# Substitutions in a minibinder against a PTS EIIA type-2 domain

The target was a PTS EIIA type-2 domain-containing protein, or one domain of it, and the binder was a 69-residue minibinder with three helices.

Target sequence: MELEQLDDNIIFLNKNFSSREDMFKSISHELLDNNYVTEQYLEKVIQRENEHPTGFKLKTLNVAMPHVDCEFVKKDGMFVVTSKEGIIFKNAETDEDLPVNIIFGLLLKQSDTHLTFLMKLASSFSNDMILQKIVESNNKFEIKNILKDILK

Starting binder sequence: MKNLLERAVKSSKTPEEAIEFLKKEMEEYLRSEFGGEMDEEDIKLILKIFEIVLMQRKDEFEELLKKYQ

Computed backbone of the complex, before any changes:
């Protein structure tokens, strides 16, 4: 994923949504307005997360990587939501409730262009210091710089 | 990591084989780029996450395997 695909309009810091469904509703509105997704995105991301949870428990915080089939994506990107209190997702391995602190929402238009991006993003999940900086940040430019370093 | 998807699909008969190929490539990447900074538990965690994400996209591998048959 290129740096120009990290869009301020879809970075949401220090949010307290009442549920992941409320989060997806709010995010989907912005994704539609910015031409990232089709009208079906909201229904499909909720359905897919229910069927295939993406919550991952890490050493000091938890992350999720919700995504949809490429046919529902118009433009490559990634939305980011941070929550210090956490938004409840399901653990991908155990299906138990998991308070997620960083949501990396994947917007992947083509199936064959994403492997390097996924490898680099996943490799950052062992780096507690970087993930903590993301959760604690109130500055979208700082978030973009951190992600640029992870993804270069 | 050049042509990873093409290499995985061309060397595999099933999505599971392609995903296993990609896991091995991911492990080599982690050890090469982060070998002094990641312990074995870090590597295992990341590979597990990577595998889970790839398995959730298994249908895409099935279509690519048909294309390269």
């Amino acid at each position: 994923m290129e740096l120009e695909q990290l869009d301020d309009n879809i970075i949401f810091l220090n949010k307290n949504f009442s549920s992941r469904e409320d989060m997806f509703k709010s995010i989907s509105h912005e994704l539609l307005d910015n031409n990232y997704v089709t009208e079906q995105y909201l229904e499909k991301v909720i359905q897919r997360e229910n069927e295939h949870p993406t919550g991952f428990k890490l050493k000091t915080l938890n992350v999720a990587m919700p995504h949809v089939d490429c046919e529902f994506v118009k433009k490559d990107g990634m939305f980011v939501v941070t929550s210090k209190e956490g938004i409840i997702f399901k653990n991908a391995e155990t299906d138990e409730d998991l308070p997620v602190n960083i949501i990396f929402g994947l917007l992947l238009k083509q199936s064959d262009t994403h492997l390097t991006f996924l490898m680099k993003l996943a490799s950052s999940f062992s780096n507690d210091m970087i993930l903590q900086k993301i959760v604690e940040s109130n500055n979208k430019f700082e978030i973009k710089n951190i992600l640029k370093d992870i993804l270069k | 990591m050049k042509n990873l998807l093409e290499r995985a699909v061309k060397s595999s008969k099933t999505p599971e084989e392609a995903i296993e190929f990609l896991k091995k490539e991911m492990e080599e990447y982690l050890r090469s780029e982060f070998g002094g900074e990641m312990d074995e538990e870090d590597i295992k965690l990341i590979l597990k996450i990577f595998e889970i994400v790839l398995m959730q996209r298994k249908d895409e591998f099935e279509e690519l395997l048909k294309k390269y048959q």

The site had two parts. One was a helical stretch of the target bearing L115, M119, A122, S123, F125 and S126, met by binder residues including L22 and M26 from helix 2 and I46 and F50 from helix 3. The other comprised target strand residue F56 and its surroundings. Here binder I49, I52 and V53 gathered around the aromatic ring, while binder Q56 formed hydrogen bonds with target R48 and P53. A salt bridge joined binder D42 to target K59.

Nothing was measured in the laboratory: all structures and outcomes came from computational prediction. Each variant was made from the best design so far, called the incumbent, and compared with it.

## 1. A18F

The helix 2 substitution A18F came out far ahead in the prediction. Alanine had made no lasting contact with the target, and phenylalanine only grazed target L115. Elsewhere, binder M26 gained contacts with target A122 and S123, and binder F50 with target L118, although binder L4 left target M119. The ring may therefore have acted indirectly, by adjusting how the helices sat against the site. A18F was carried forward.

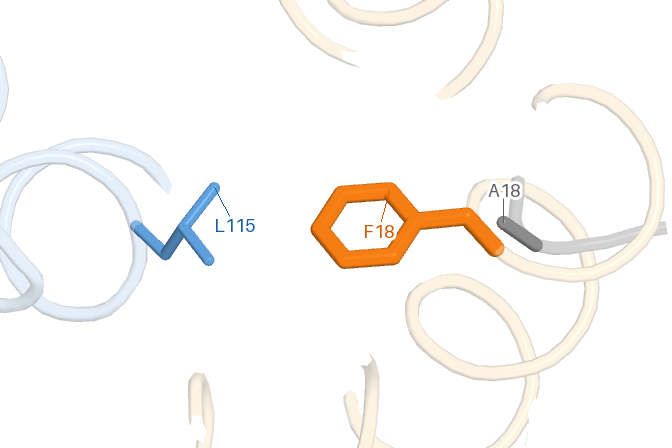
A18F beside target L115, with the old side chain in gray, the new one in orange and the target in blue. Each close-up shows one of several predicted models, with close polar atoms joined by dashes; only those that persist from model to model count as bonds in the text.

## 2. R57F/E60Q

With R57F/E60Q in helix 3, the modelled interface improved. Binder R57 had only brushed target R48, H67, L108 and L118, whereas F57 settled against the last three. A histidine and two leucines plausibly suited an aromatic ring better than a charged group. Binder Q60 lay loosely beside target D69, C70 and S111, and binder Q56 gained a hydrogen bond to target H67. Removing a negative charge near target D69 may also have helped, but the two effects were not separated. Both substitutions entered the incumbent.

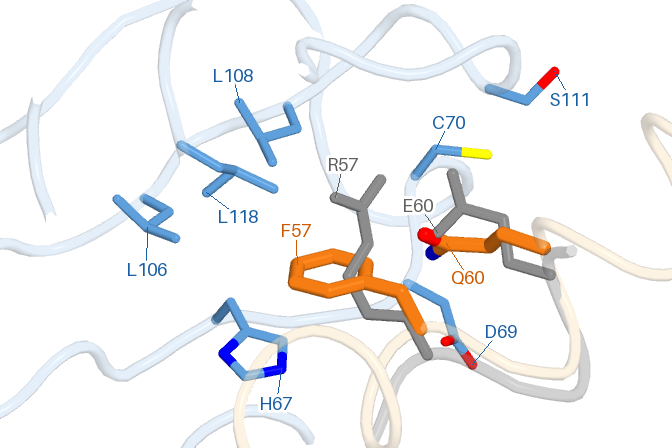
R57F/E60Q among target residues including H67, D69, L108 and L118.

## 3. L4R/L64I

The calculation strongly disfavored L4R/L64I. In helix 1, binder L4 had rested on target L115, but arginine found no stable partner. In helix 3, I64 drew closer to target D112 than leucine had, while binder M26 lost target A122. Exchanging a hydrophobic contact for an unpaired charge was a plausible cost, although L64I could have contributed. Neither was kept.

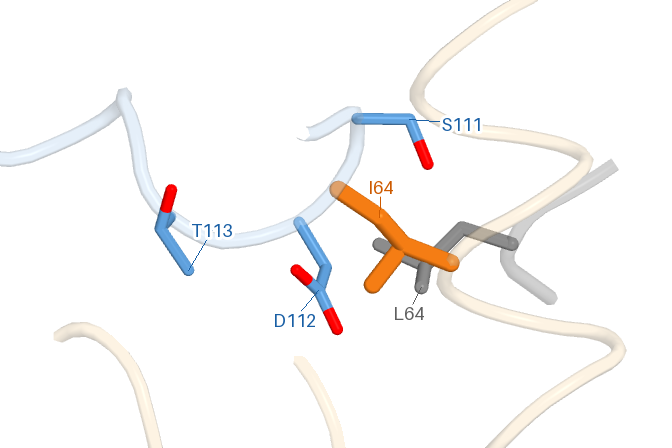
L64I with target S111, D112 and T113.

## 4. M26N

M26N, in helix 2, was predicted to diminish binding greatly. Methionine had spanned target M119, A122 and S123, while the shorter, polar asparagine reached only M119. Binder I46 also lost target F125. This single substitution suggested that a long, nonpolar side chain was needed to cover that stretch of the target helix. The incumbent retained M26.

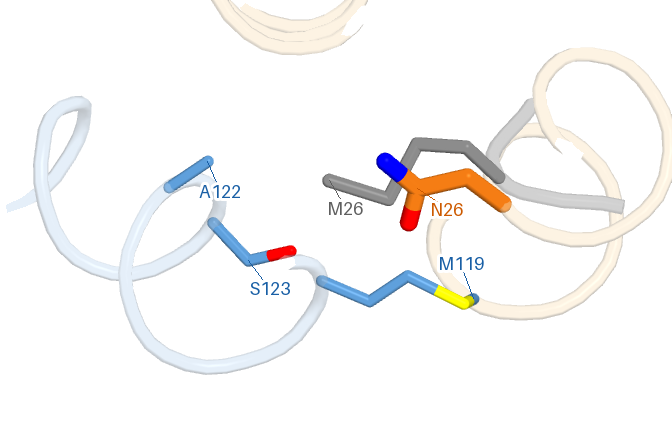
M26N opposite target M119, A122 and S123.

## 5. V9L

V9L left the prediction essentially unchanged. Neither valine nor leucine at this helix 1 position engaged the target consistently, so a conservative exchange presumably had little to alter at the interface. The incumbent stood.

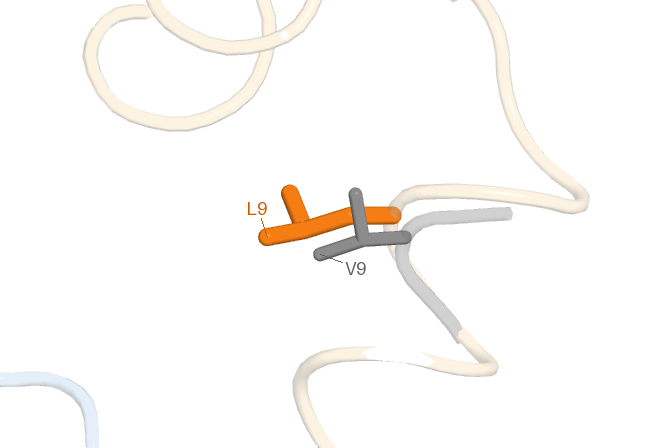
V9L, with no target residue near enough to be drawn.

## 6. L5Y

The L5Y variant finished about level with the incumbent in the calculation. Tyrosine preserved the contact of this helix 1 position with target L115 and extended it to target D112. The larger side chain apparently fitted, but touching more of the target brought no clear benefit, and it was not adopted.

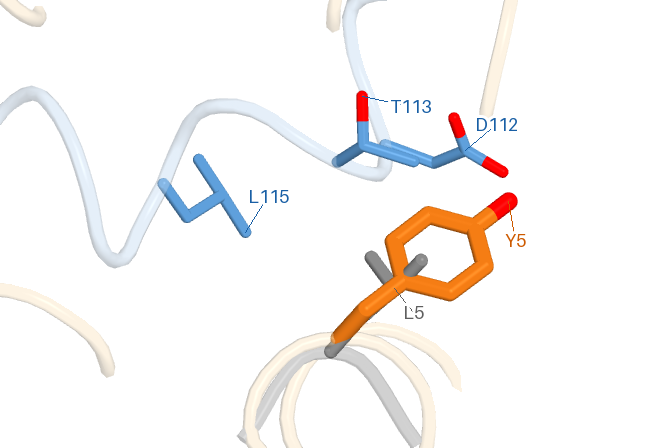
L5Y near target D112, T113 and L115.

## 7. L5Y/Y29F/I46V

Combining L5Y/Y29F/I46V made no appreciable difference to the modelled interaction. Binder Y5 again met target D112 and L115. In helix 2, F29 skimmed target M119, K120 and S123 just as tyrosine had. In helix 3, V46 kept target A122 but gave up isoleucine's contacts with target F125 and S126, which thus seemed dispensable in this combination. The variant was set aside.

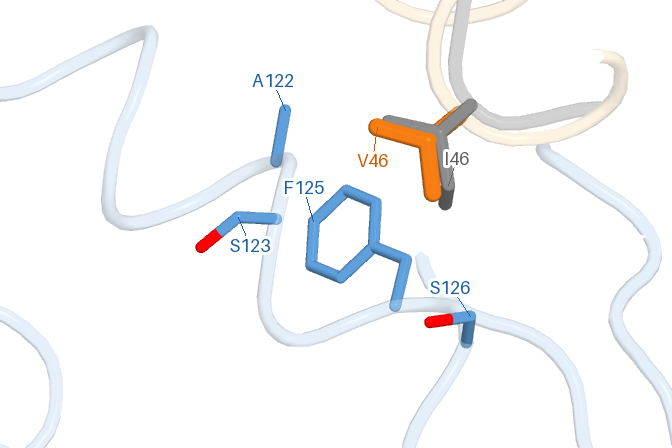
I46V facing target A122, S123, F125 and S126.

## 8. M26N/L64G

M26N/L64G fell far behind in the prediction. Binder N26 once more reached target M119 alone, and G64 lost leucine's faint contact with target D112. New contacts from binder L4 to target M119, and from binder F34 and I46 to target S123, did not compensate. M26N had produced a large loss by itself, so any further cost of placing flexible glycine in helix 3 could not be judged.

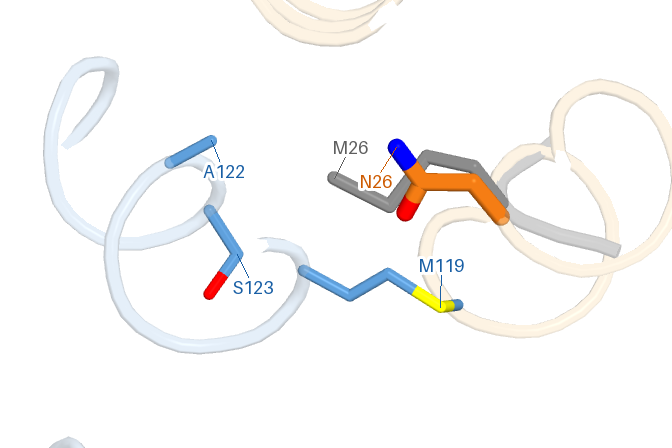
M26N in the double variant, with target M119, A122 and S123.

## 9. M26V/I52W/F57E

The modelled interface deteriorated sharply with M26V/I52W/F57E. The binder could not be placed reliably, so only the old contacts offered clues. Valine shortened the side chain that had spanned target M119, A122 and S123, tryptophan added bulk beside target F56 and E93, and glutamate put a charge where a ring had met target H67, L108 and L118. Any of these could have been responsible, and all were discarded.

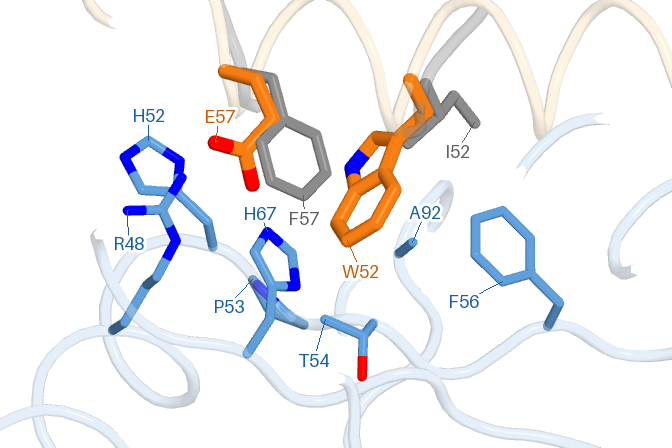
I52W/F57E with target residues including H52, F56, H67 and A92.

## 10. E25Y/M26L/F57Y

For E25Y/M26L/F57Y, the modelled interaction became much weaker. In helix 2, Y25 leaned on target M119, but L26 kept only M119 out of methionine's partners. In helix 3, Y57 retained target H67 and L108 while trading target L118 for C70 and S111. Binder L5 and L30 also parted from target L115 and S123, respectively. Leucine's shortfall resembled asparagine's, hinting that reach mattered at binder position 26 as well as hydrophobicity, although this variant did not isolate it.

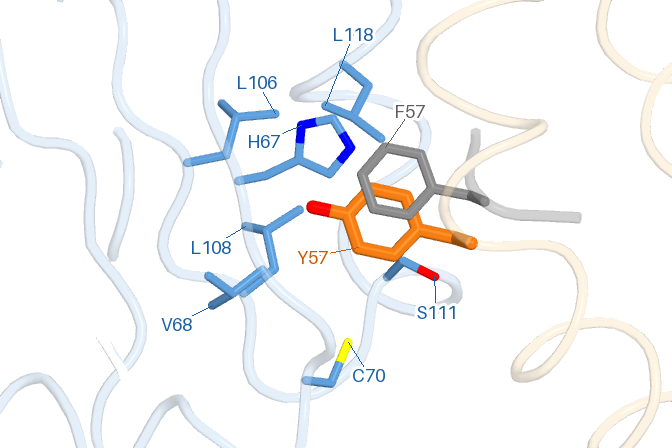
F57Y among target residues including H67, C70, L108, S111 and L118.

## 11. Y29D/I46Y/I49S

Y29D/I46Y/I49S was heavily disfavored by the calculation. The binder shifted on the target, with its D29 out of contact and its Y46 holding only target S126. Binder I49 had lain against the rings of target F56 and F125, whereas the small, polar serine merely grazed target L58. Removing that hydrophobic support while adding bulk one turn away may have unseated helix 3.

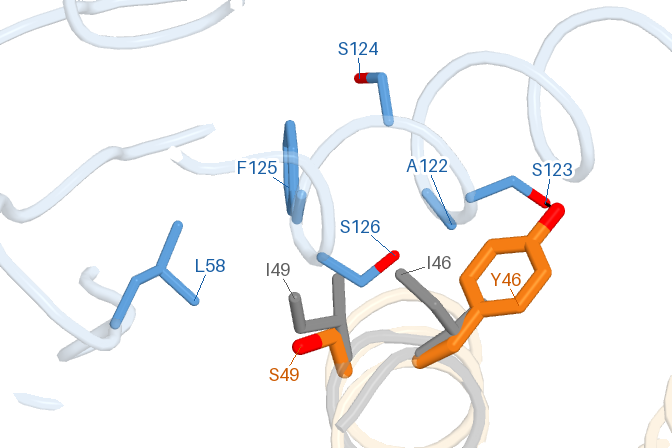
I46Y/I49S near target L58, A122, F125 and S126, with the old binder superimposed on the new pose.

## 12. I52R/Q56Y

The prediction scarcely distinguished I52R/Q56Y from the incumbent. Binder R52 stayed on target F56 and exchanged target E93 for A92, forming a hydrogen bond to its backbone. Binder Y56 kept both the hydrogen bond from its own backbone to target R48 and the one to the backbone of target P53. It lost the bond to target H67 but added packing against target T54 and F56. Gains and losses may have balanced, and the pair was not carried forward.

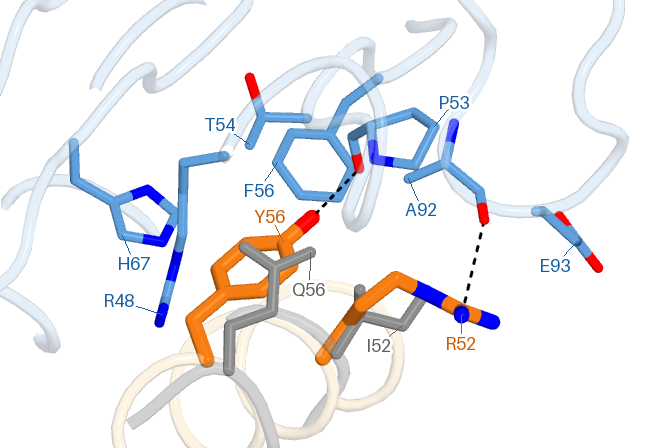
I52R/Q56Y with target residues including R48, P53, F56, H67 and A92.

## 13. L30K/D42L/I46M

A large drop in binding was predicted for L30K/D42L/I46M. No dependable arrangement of the complex emerged. In the incumbent, binder L30 had touched target S123, binder D42 had paired with target K59, and binder I46 had covered target A122, F125 and S126. Leucine could not form the salt bridge, but its share of the loss remained unknown.

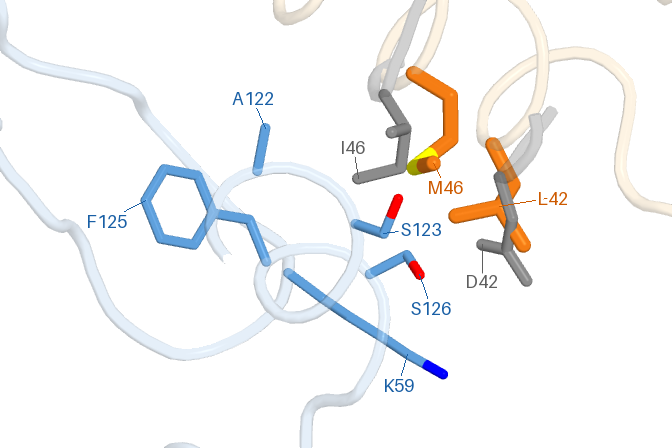
D42L/I46M with target K59, A122, S123, F125 and S126.

## 14. V53L

The calculation was roughly indifferent to V53L. This helix 3 position kept target M65 and exchanged target F56 for L118, while binder I46 moved from target F125 to S123. One hydrophobic contact apparently stood in for another. Valine remained in the incumbent.

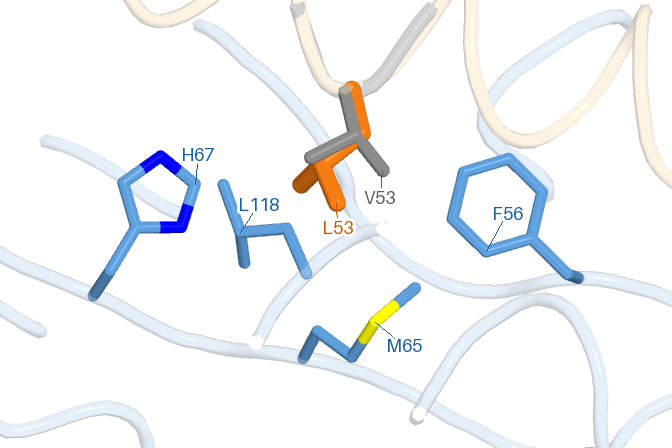
V53L among target F56, M65, H67 and L118.

## 15. Q56I

Q56I made the modelled interaction far weaker. Binder Q56 had formed hydrogen bonds with target R48, P53 and H67 and had lain against target H52. Isoleucine retained only packing on H67, and binder D42 lost target S126. The tyrosine in variant 12 had preserved the R48 and P53 bonds and the H52 contact, so those interactions probably mattered more than glutamine itself.

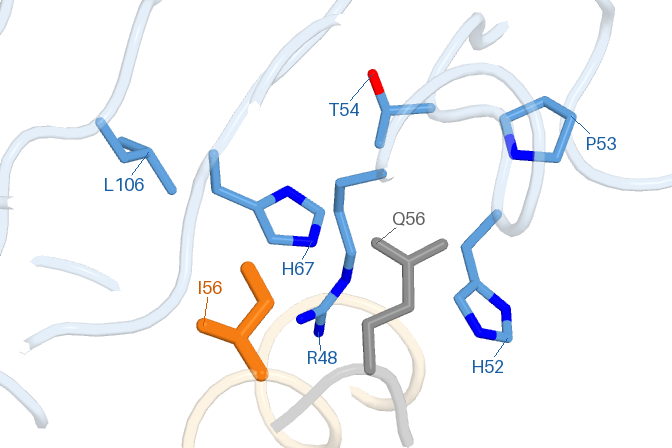
Q56I with target residues including R48, H52, P53 and H67.

## 16. I46F

The I46F variant came out far behind in the prediction. Phenylalanine kept all of isoleucine's partners and added target S123, and other binder residues also gained contacts. However, binder M26 lost target A122, binder L30 lost target S123, and the salt bridge from binder D42 to target K59 broke. The ring seemed to make room for itself at its neighbors' expense.

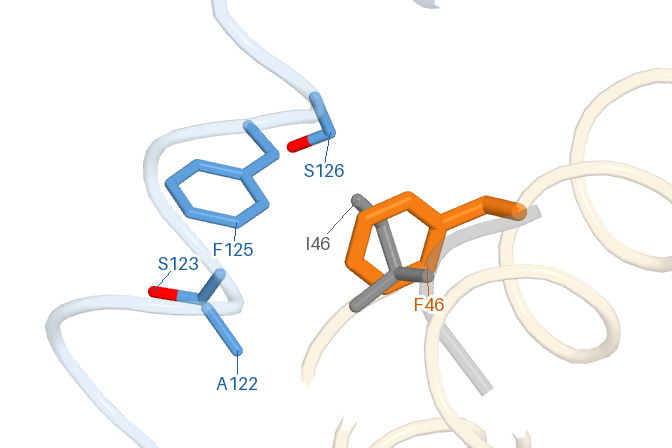
I46F against target A122, S123, F125 and S126.

## 17. S11A/I46V/L54M

S11A/I46V/L54M was predicted to boost binding. In helix 3, M54 reached target L118, which leucine had not, while binder F50 relinquished it. Binder V46 again touched only target A122, and binder F34 gained target S123. Position 11 in helix 1 stayed away from the target, although alanine generally stabilizes helices better than serine. The methionine contact was a plausible source of the gain, but none of these substitutions was tested alone. All three passed into the incumbent.

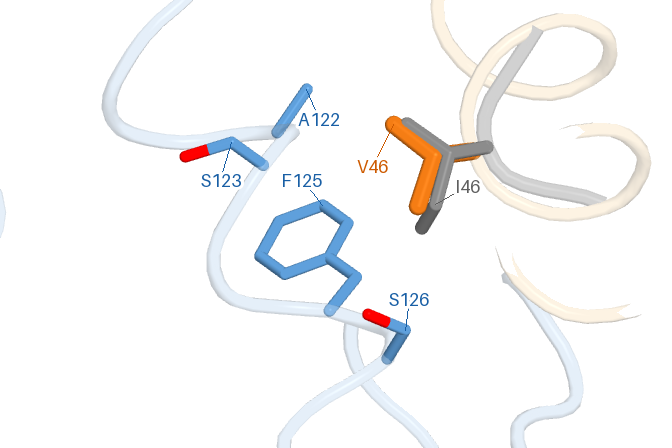
I46V beside target A122, S123, F125 and S126.

## 18. Y29E/L45V/L64M

With Y29E/L45V/L64M, the modelled interface deteriorated greatly. Binder E29 lost tyrosine's light contacts with target M119, K120 and S123. In helix 3, V45 brushed only target L58, where leucine had also approached target K57 and F125. Binder M64 gained target D112, but binder M1, L4 and F34 lost target K120, L115 and S123, respectively. Lightly touching residues may have supported their neighbors, though the contacts singled out no cause. The incumbent was retained.

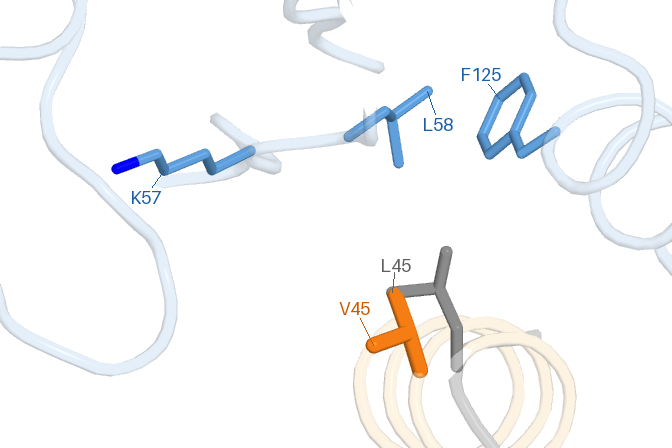
L45V near target K57, L58 and F125.

## The final design

Variant 17 was the best overall. It carried A18F, R57F/E60Q and S11A/I46V/L54M, came out far ahead of the starting binder in the prediction, and had a confidently modelled interface.

Final binder sequence: MKNLLERAVKASKTPEEFIEFLKKEMEEYLRSEFGGEMDEEDIKLVLKIFEIVMMQFKDQFEELLKKYQ

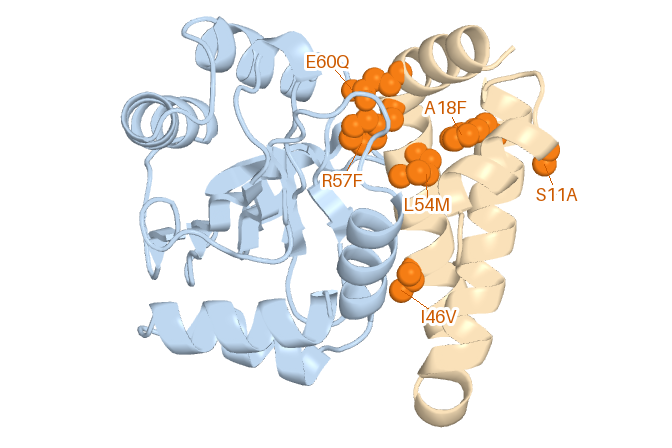
The final complex, with the target in pale blue, the binder in pale orange and side chains that differ from the start as orange spheres.

## What this target wanted from a binder

Along the target helix, the predictions favored hydrophobic side chains of suitable length. The clearest cases were phenylalanine at binder position 18, beside target L115, and methionine at 26, spanning target M119, A122 and S123. Binder position 46 suited a compact isoleucine or valine against target A122. Methionine at binder position 54, on target L118, and phenylalanine at 57, on target H67 and L108, each belonged to a favored combination.

Around target F56, the best design kept aliphatic residues at binder positions 49, 52 and 53, and leucine was tolerated at 53. Binder position 56 appeared to need a residue that preserved the hydrogen bonds to target R48 and P53, as glutamine did, or tyrosine alongside I52R. Binder D42 and K48 supplied salt bridges to target K59 and E93, although their value was not isolated.

The predictions argued most directly against a short polar residue at binder position 26, an aromatic ring at 46 and isoleucine at 56. Charges at binder positions 4, 29, 30 and 57, and serine at 49, were also suspect, but occurred only in disfavored combinations. Overall, the predictions favored adding hydrophobic contact where it left the neighboring packing and hydrogen bonds largely intact.